How does a small protein grip a surface that mixes oily side chains, charged groups and the exposed edge of a strand? The oily groups favor burial, while each polar group stripped of water needs a new partner. That is the problem posed by our target, an RNA-binding S4 domain-containing protein from Bacillota.

Here is the target: MEMINKVESLIFKQALSYPLIQLIQNKSVIVNDRCTVENFTEESCILKTPDNRYVIFGVNLRIKEYGDLVIRIESDGIKKIEIVGDMDE

And here is the starting minibinder, 73 residues long: SKEEEEEELERLIALFERVLARAEPDAEEGPGDNVILIAGNGTVFVFDSAEEYLAFLRAALRVLRERLRRVRQ

Modelled complex:
């Protein structure tokens, strides 16, 4: 019952929007946005969206899916995600 | 305006539909036990189980769809 009230409050207080990033423990990062993949290696990559940069560190990174509004990075172990705004001075 | 609110709601619904489709248990690789969701404004949500995460996503869609229906009346 109270889950609906909680969601409504979060939506209107937090202005949930684009992009949403799912970090699925143990193996996956999914970015639901238009993005460019830069500096991809087995250990790190940079995902650049219109508003932010996300630096993903992990083991054996692989691009599992890359579509118009989604990218899925898989890993044998995600170590860290850094979020850098468009002011990364 | 009513038109701006309608467009924003449509965008959010589409976003949550894509996110939910990837989180469903019968997706090829479901979310597992722990999910961290990061919204565009930097807000971080932590869910202790896939079931809690799915419940959140389904509730969000229900709220958004109901709001859109009311705006369109």
């Amino acid at each position: 019952m109270e889950m609906i009230n909680k969601v409504e409050s979060l939506i209107f207080k937090q202005a949930l929007s684009y992009p949403l990033i799912q970090l699925i423990q143990n193996k996956s990062v999914i970015v639901n946005d238009r993005c460019t993949v830069e500096n991809f290696t087995e250990e790190s990559c940079i995902l650049k969206t219109p508003d932010n940069r996300y630096v993903i560190f992990g083991v054996n990174l692989r691009i599992k899916e890359y579509g118009d509004l989604v990218i899925r990075i898989e890993s044998d172990g995600i170590k860290k995600i850094e979020i850098v705004g468009d002011m990364d001075e | 305006s009513k038109e701006e609110e309608e467009e924003e709601l449509e965008r959010l619904i589409a976003l949550f539909e894509r996110v939910l489709a990837r989180a469903e248990p019968d997706a090829e690789e479901g979310p597992g036990d722990n999910v961290i969701l990061i919204a565009g404004n930097g807000t971080v949500f932590v869910f202790d189980s896939a079931e809690e995460y799915l419940a959140f996503l389904r509730a969000a869609l229900r709220v958004l769809r109901e709001r859109l229906r009311r705006v369109r009346q």

Every structure and binding effect we discuss is computed, and none is measured. Each variant makes its swaps in the best binder so far, which we call the template.

## Variant 1: positions 19, 22, 38 and 40

We begin with valine 19 to arginine, arginine 22 to aspartate, isoleucine 38 to methionine and glycine 40 to tyrosine. In the binder's first helix, Val19 touches target Leu20 and Gln22, and Arg22 pairs with target Glu65. Ile38, in the first strand, and Gly40, just beyond, make backbone hydrogen bonds to target Ile21 and Pro19 respectively.

This variant's predicted affinity comes out behind the template's. No reliable bound arrangement emerges. Aspartate may repel target Glu65, but we cannot separate the swaps.

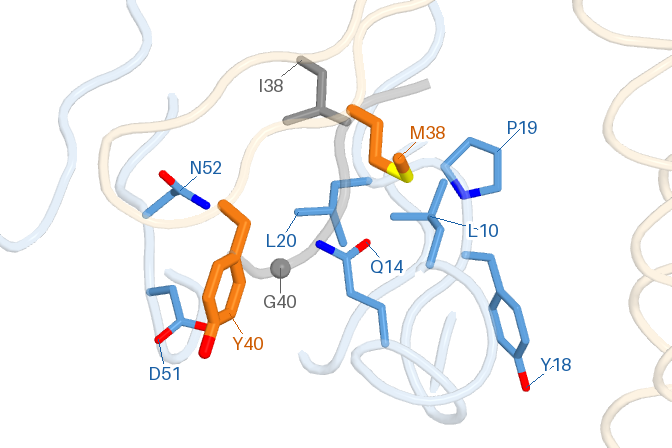
Isoleucine 38 to methionine and glycine 40 to tyrosine near target Tyr18, Pro19 and Leu20, with old side chains gray, new ones orange and target residues blue. Each close-up shows one of several predicted models, with close polar atoms joined by dashes; the text follows the consensus of the predictions, so the two can differ.

## Variant 2: position 37

Next comes leucine 37 to serine, where the first strand rests against target Leu20.

The result is expected to be a looser binder than the template, and its placement is uncertain. Serine is probably too short to cover what leucine covers.

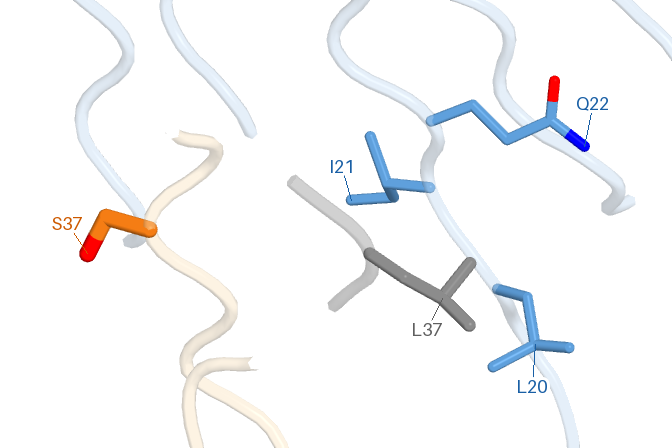
Leucine 37 to serine, overlaid on the template's pose, near target Leu20, Ile21 and Gln22.

## Variant 3: positions 12, 18, 36 and 37

Now take leucine 12 to lysine, arginine 18 to lysine, isoleucine 36 to leucine and leucine 37 to arginine. The old residues touch target Leu16, Leu69, Leu23 and Leu20, in that order.

The computed effect is reduced engagement of the target, with no dependable structure. Putting charges at oily contacts may be the cost.

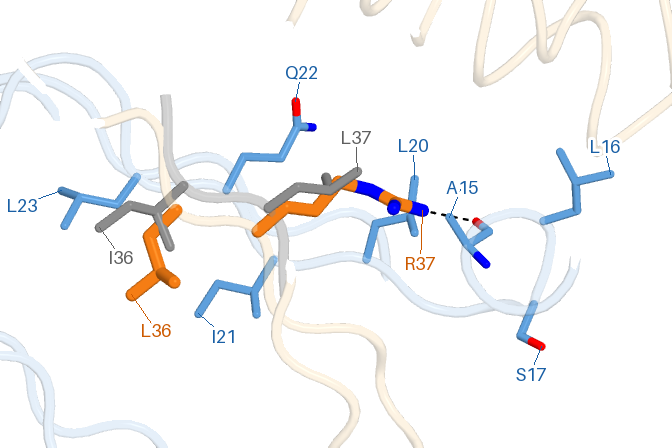
Isoleucine 36 to leucine and leucine 37 to arginine near target Leu20, Gln22 and Leu23.

## Variant 4: position 16

Consider phenylalanine 16 to tryptophan. The old ring reaches from the first helix to target Leu20.

This swap is predicted to be highly beneficial for binding, and the variant becomes our template. The binder shifts, and Trp16 lies against target Leu16 and Pro19. Binder Val19 also reaches that proline, while Asp26 meets target Ile24 and forms a salt bridge with target Arg72. The larger ring seems to favor a seating that outweighs losing Gly40's backbone bond to target Pro19.

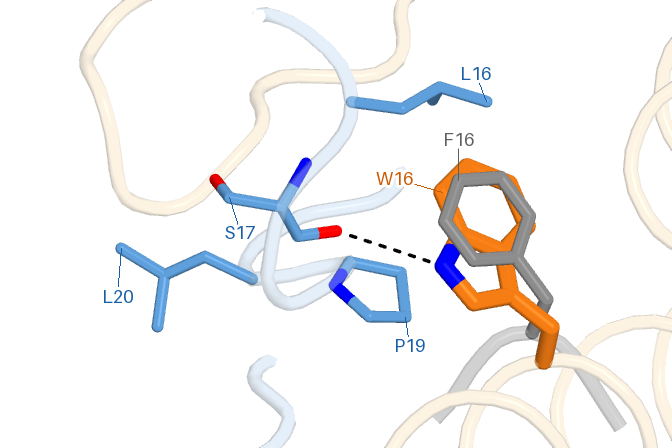
Phenylalanine 16 to tryptophan near target Leu16, Pro19 and Leu20.

## Variant 5: positions 32, 38, 39 and 59

Here we have glycine 32 to aspartate, isoleucine 38 to valine, alanine 39 to arginine and alanine 59 to isoleucine. Ile38 pairs with the backbone of target Leu20 and Ile21. The others only graze the target, near its Gln25, Ser17 and Val7 respectively.

After these swaps, the modelled binder holds on more loosely than the template. Arg39 bonds to the backbone of target Lys13 and Gln14, but Val38 loses the bond to target Leu20. Poorer strand pairing may contribute.

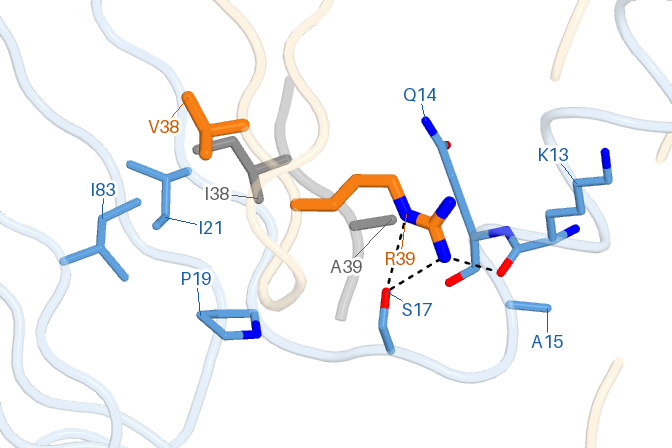
Alanine 39 to arginine and isoleucine 38 to valine near target Lys13, Gln14 and Ile21.

## Variant 6: positions 12, 37, 41 and 56

This variant combines leucine 12 to glutamine, leucine 37 to glutamine, asparagine 41 to aspartate and phenylalanine 56 to tyrosine. Leu12 touches target Ser17 and Tyr18, and Leu37 target Pro19 and Gln22. Loop residue Asn41 bonds to target Ala15 and Ser17, while Phe56, in the second helix, meets target Val7.

With these swaps, the binder is predicted to bind more tightly, and all four enter the template. Gln37 and binder Tyr53 gain hydrogen bonds to target Gln22, and Tyr56 bonds to the backbone of target Ala15. Asp41 keeps the bond to target Ser17, while Gln12 makes no lasting contact. Well-placed polar groups plausibly explain the gain, though no single swap can claim it.

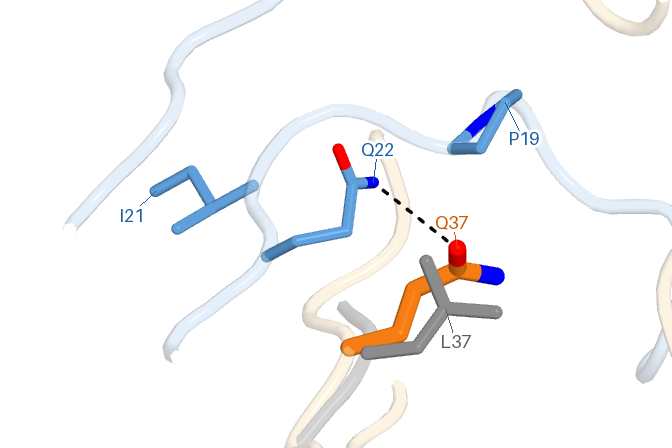
Leucine 37 to glutamine near target Pro19, Ile21 and Gln22.

## Variant 7: position 60

We turn to alanine 60 to valine, where the second helix just brushes target Leu16.

Set against the template, the computed affinity falls behind. Val60 finds no stable partner, and binder Gln37, Asp41 and Tyr56 lose their hydrogen bonds to the target. Extra bulk may nudge them out of alignment.

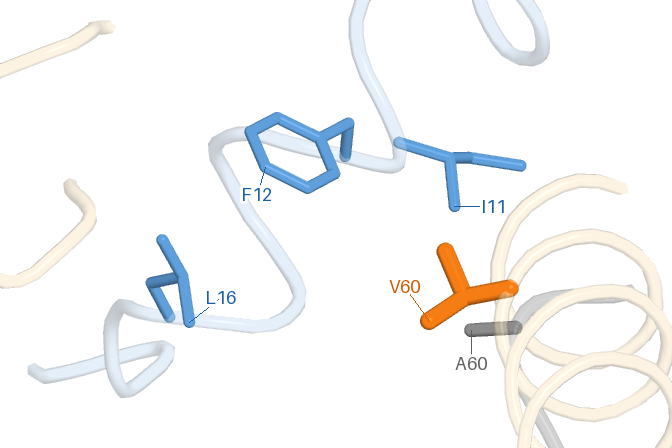
Alanine 60 to valine near target Ile11, Phe12 and Leu16.

## Variant 8: positions 26, 33, 36 and 45

The swaps are aspartate 26 to asparagine, aspartate 33 to glutamine, isoleucine 36 to phenylalanine and phenylalanine 45 to leucine. The aspartates form salt bridges with target Arg72 and Lys27 respectively. Ile36 pairs with target Leu23, and Phe45 covers target Gln14 and Ala15.

What results is predicted to be a far looser binder, with no trustworthy placement. Neutral amides cannot form salt bridges, which may matter, though the hydrophobic swaps could too.

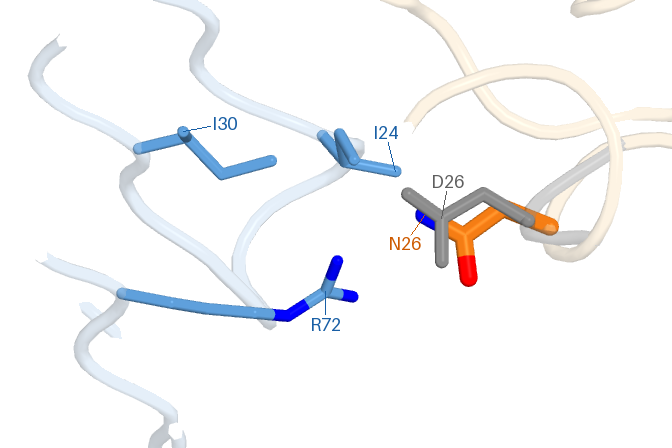
Aspartate 26 to asparagine, overlaid on the template's pose, near target Ile24, Ile30 and Arg72.

## Variant 9: positions 16, 37, 39 and 45

Now come tryptophan 16 to phenylalanine, glutamine 37 to tyrosine, alanine 39 to glycine and phenylalanine 45 to leucine. Between them, the old residues touch target Gln14 through Ser17, Pro19 and Gln22.

Modelled engagement is reduced relative to the template. Phe16 and Tyr37 keep only target Pro19, Gly39 makes glancing contact, and Leu45 has no steady partner. Binder Tyr53 and Tyr56 lose their hydrogen bonds too, so the cost is probably shared.

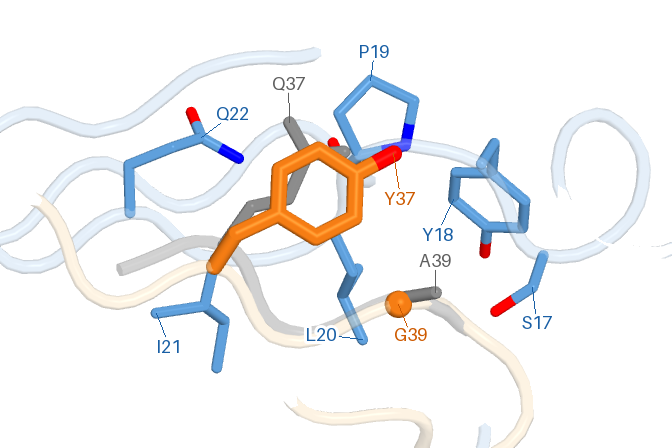
Glutamine 37 to tyrosine and alanine 39 to glycine near target Ser17, Pro19 and Gln22.

## Variant 10: position 60

Try alanine 60 to isoleucine, again replacing a light touch on target Leu16.

The swap is predicted to be detrimental to binding. Ile60 does reach target Ile11 and Ala15, but binder Trp16 leaves target Leu16 for Ala15, and binder Gln37 and Tyr56 lose their hydrogen bonds. As with valine, bulk here seems to disturb more valuable contacts elsewhere.

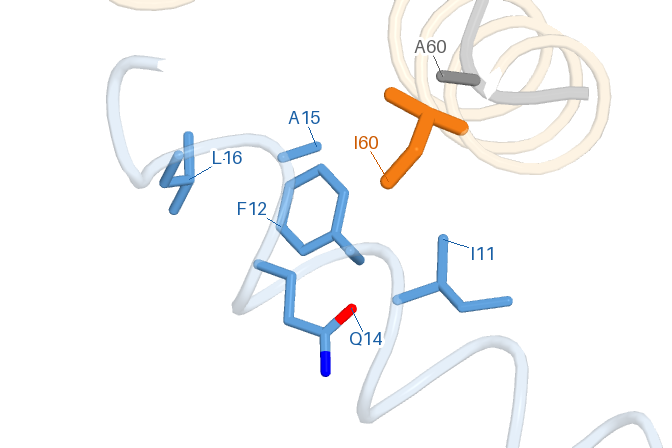
Alanine 60 to isoleucine near target Ile11, Ala15 and Leu16.

## Variant 11: position 19

Next is valine 19 to tryptophan. The valine sits against target Pro19.

After this swap, the binder is expected to hold on far more loosely than the template. It has no well-defined position on the target, so we can only infer that the ring is too large for this spot.

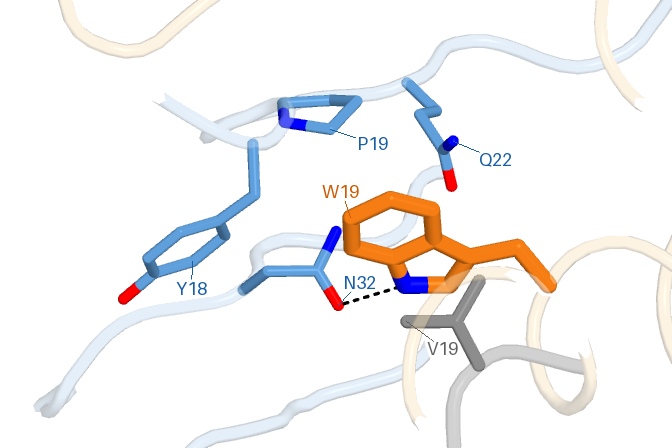
Valine 19 to tryptophan near target Tyr18, Pro19, Gln22 and Asn32.

## Variant 12: positions 16, 37, 45 and 56

We combine tryptophan 16 to phenylalanine, glutamine 37 to leucine, phenylalanine 45 to proline and tyrosine 56 to phenylalanine. The old residues cover target Gln14 through Leu16 and Pro19, with hydrogen bonds to target Gln22 and Ala15.

In the prediction, this variant binds much less tightly. The binder shifts, putting Phe16 and Leu37 against target Leu20, and Pro45 and Phe56 against target Leu10. Three swaps restore starting residues and probably undo the newer seating, while proline may also distort the second strand.

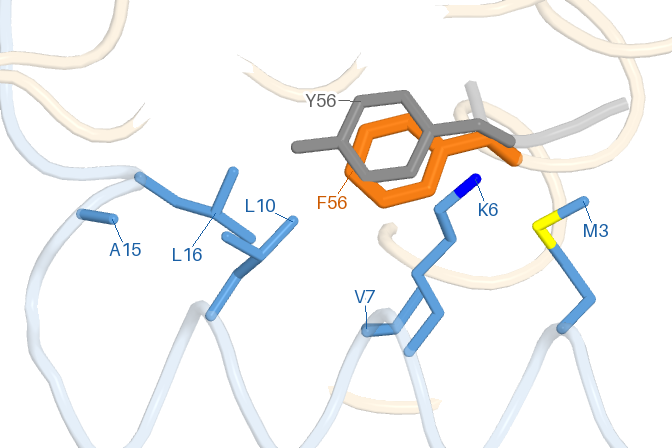
Tyrosine 56 to phenylalanine near target Met3, Val7, Leu10, Ala15 and Leu16.

## Variant 13: positions 19, 34, 38 and 63

Take valine 19 to histidine, asparagine 34 to serine, isoleucine 38 to valine and valine 63 to histidine. Val19 touches target Pro19, Asn34 bonds to target Gln25, Ile38 lies along target Ile21, and Val63 meets target Phe12 and Leu16.

The predicted affinity comes out far behind the template's, with no convincing complex to inspect. Larger, more polar histidines may suit those oily contacts poorly.

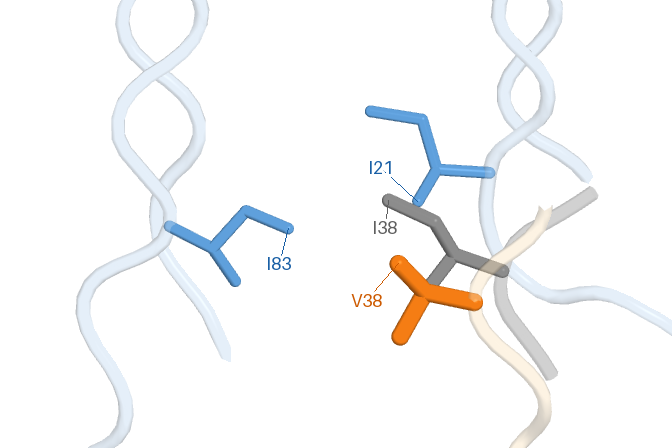
Isoleucine 38 to valine near target Ile21 and Ile83.

## Variant 14: position 26

Consider aspartate 26 to tyrosine. This first-helix aspartate touches target Ile24 and pairs with target Arg72.

The computed result is a far looser binder. Tyr26 keeps target Ile24 and bonds to target Ser28, but the salt bridge is gone. The binder shifts, also parting its Asp33 from target Lys27. The new hydrogen bond apparently cannot repay the lost charge pairing.

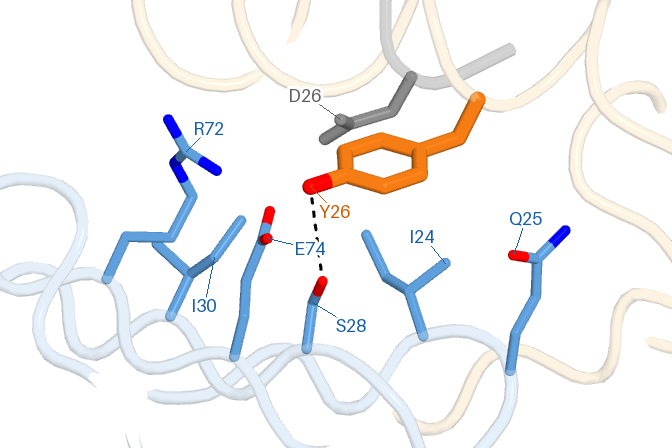
Aspartate 26 to tyrosine near target Ile24, Ser28 and Arg72.

## Variant 15: position 38

Here isoleucine 38 to valine stands alone. Ile38 rests on target Ile21 and makes backbone bonds to target Leu20 and Ile21.

The predicted effect is weaker engagement than the template's. Val38 keeps those contacts and adds target Ile83, so its own contacts do not explain the result. Neighboring Gln37 does lose its bond to target Gln22, which may contribute.

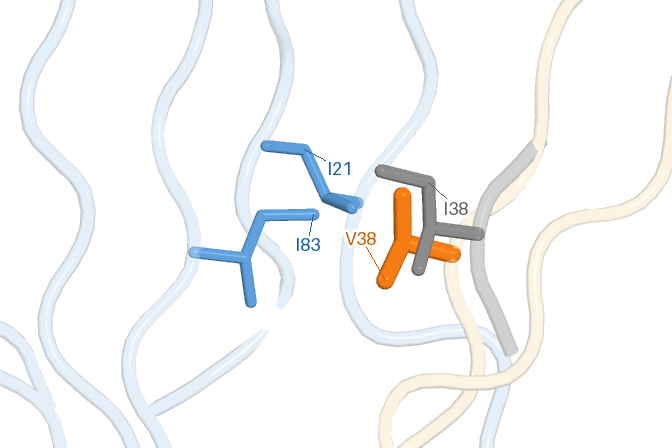
Isoleucine 38 to valine beside target Ile21 and Ile83.

## Variant 16: position 45

Now look at phenylalanine 45 to tyrosine. This second-strand ring lies against target Gln14 and Ala15.

The swap is predicted to be about neutral for binding, so the template stays. Tyr45 bonds to the backbone of target Gln14, while binder Tyr56 loses its packing against target Ala15. Gain and loss may simply cancel.

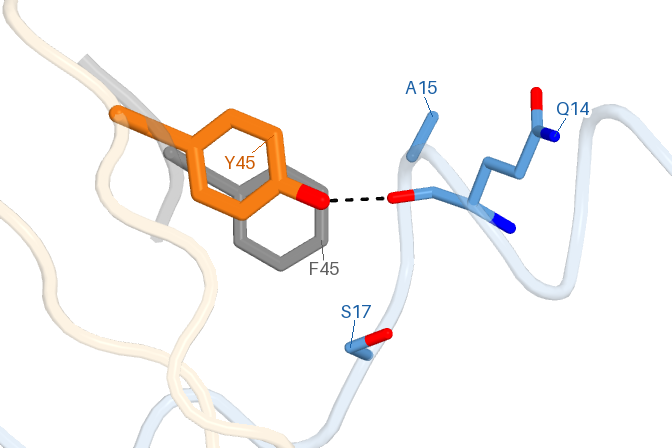
Phenylalanine 45 to tyrosine near target Gln14, Ala15 and Ser17.

## What this target wants

The best design is variant 6, which carries Trp16 together with Gln12, Gln37, Asp41 and Tyr56. It is predicted to bind far better than the start, through a confidently modelled interface.

Here is its sequence: SKEEEEEELERQIALWERVLARAEPDAEEGPGDNVIQIAGDGTVFVFDSAEEYLAYLRAALRVLRERLRRVRQ

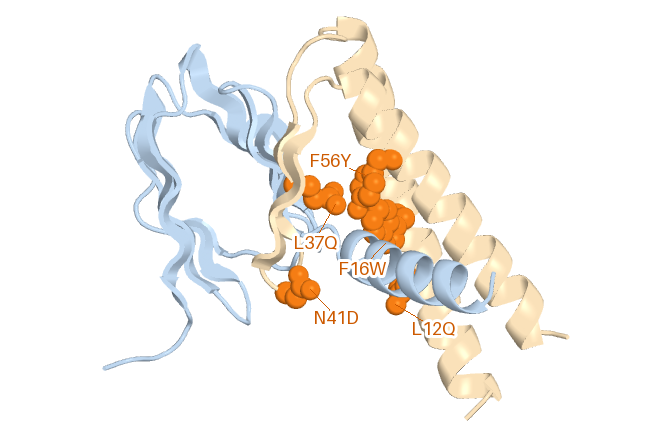
The whole final complex, with the target pale blue, the binder pale orange and side chains that differ from the start as orange spheres.

The predictions favor a binder that pairs with the target's exposed backbone through positions 34, 36, 38 and 40, with isoleucine preferred over valine at 38. Beside that pairing, they favor fitted hydrophobic contacts: tryptophan at 16 over target Leu16 and Pro19, a compact valine at 19, and an aromatic ring at 45, either phenylalanine or tyrosine. Binder Val63 and Leu64 help cover target Leu16.

They also favor polar groups with definite partners. Aspartates at 26 and 33 face target Arg72 and Lys27. Binder Gln37, Asp41 and Tyr56 bond to target Gln22, Ser17 and the Ala15 backbone respectively, though their benefit is seen only as part of a group of swaps.

They disfavor a bulky ring at 19 or 26, serine at 37, and valine or isoleucine in place of the small alanine at 60. In these models, a new contact is worth having only when it outweighs what it disturbs elsewhere.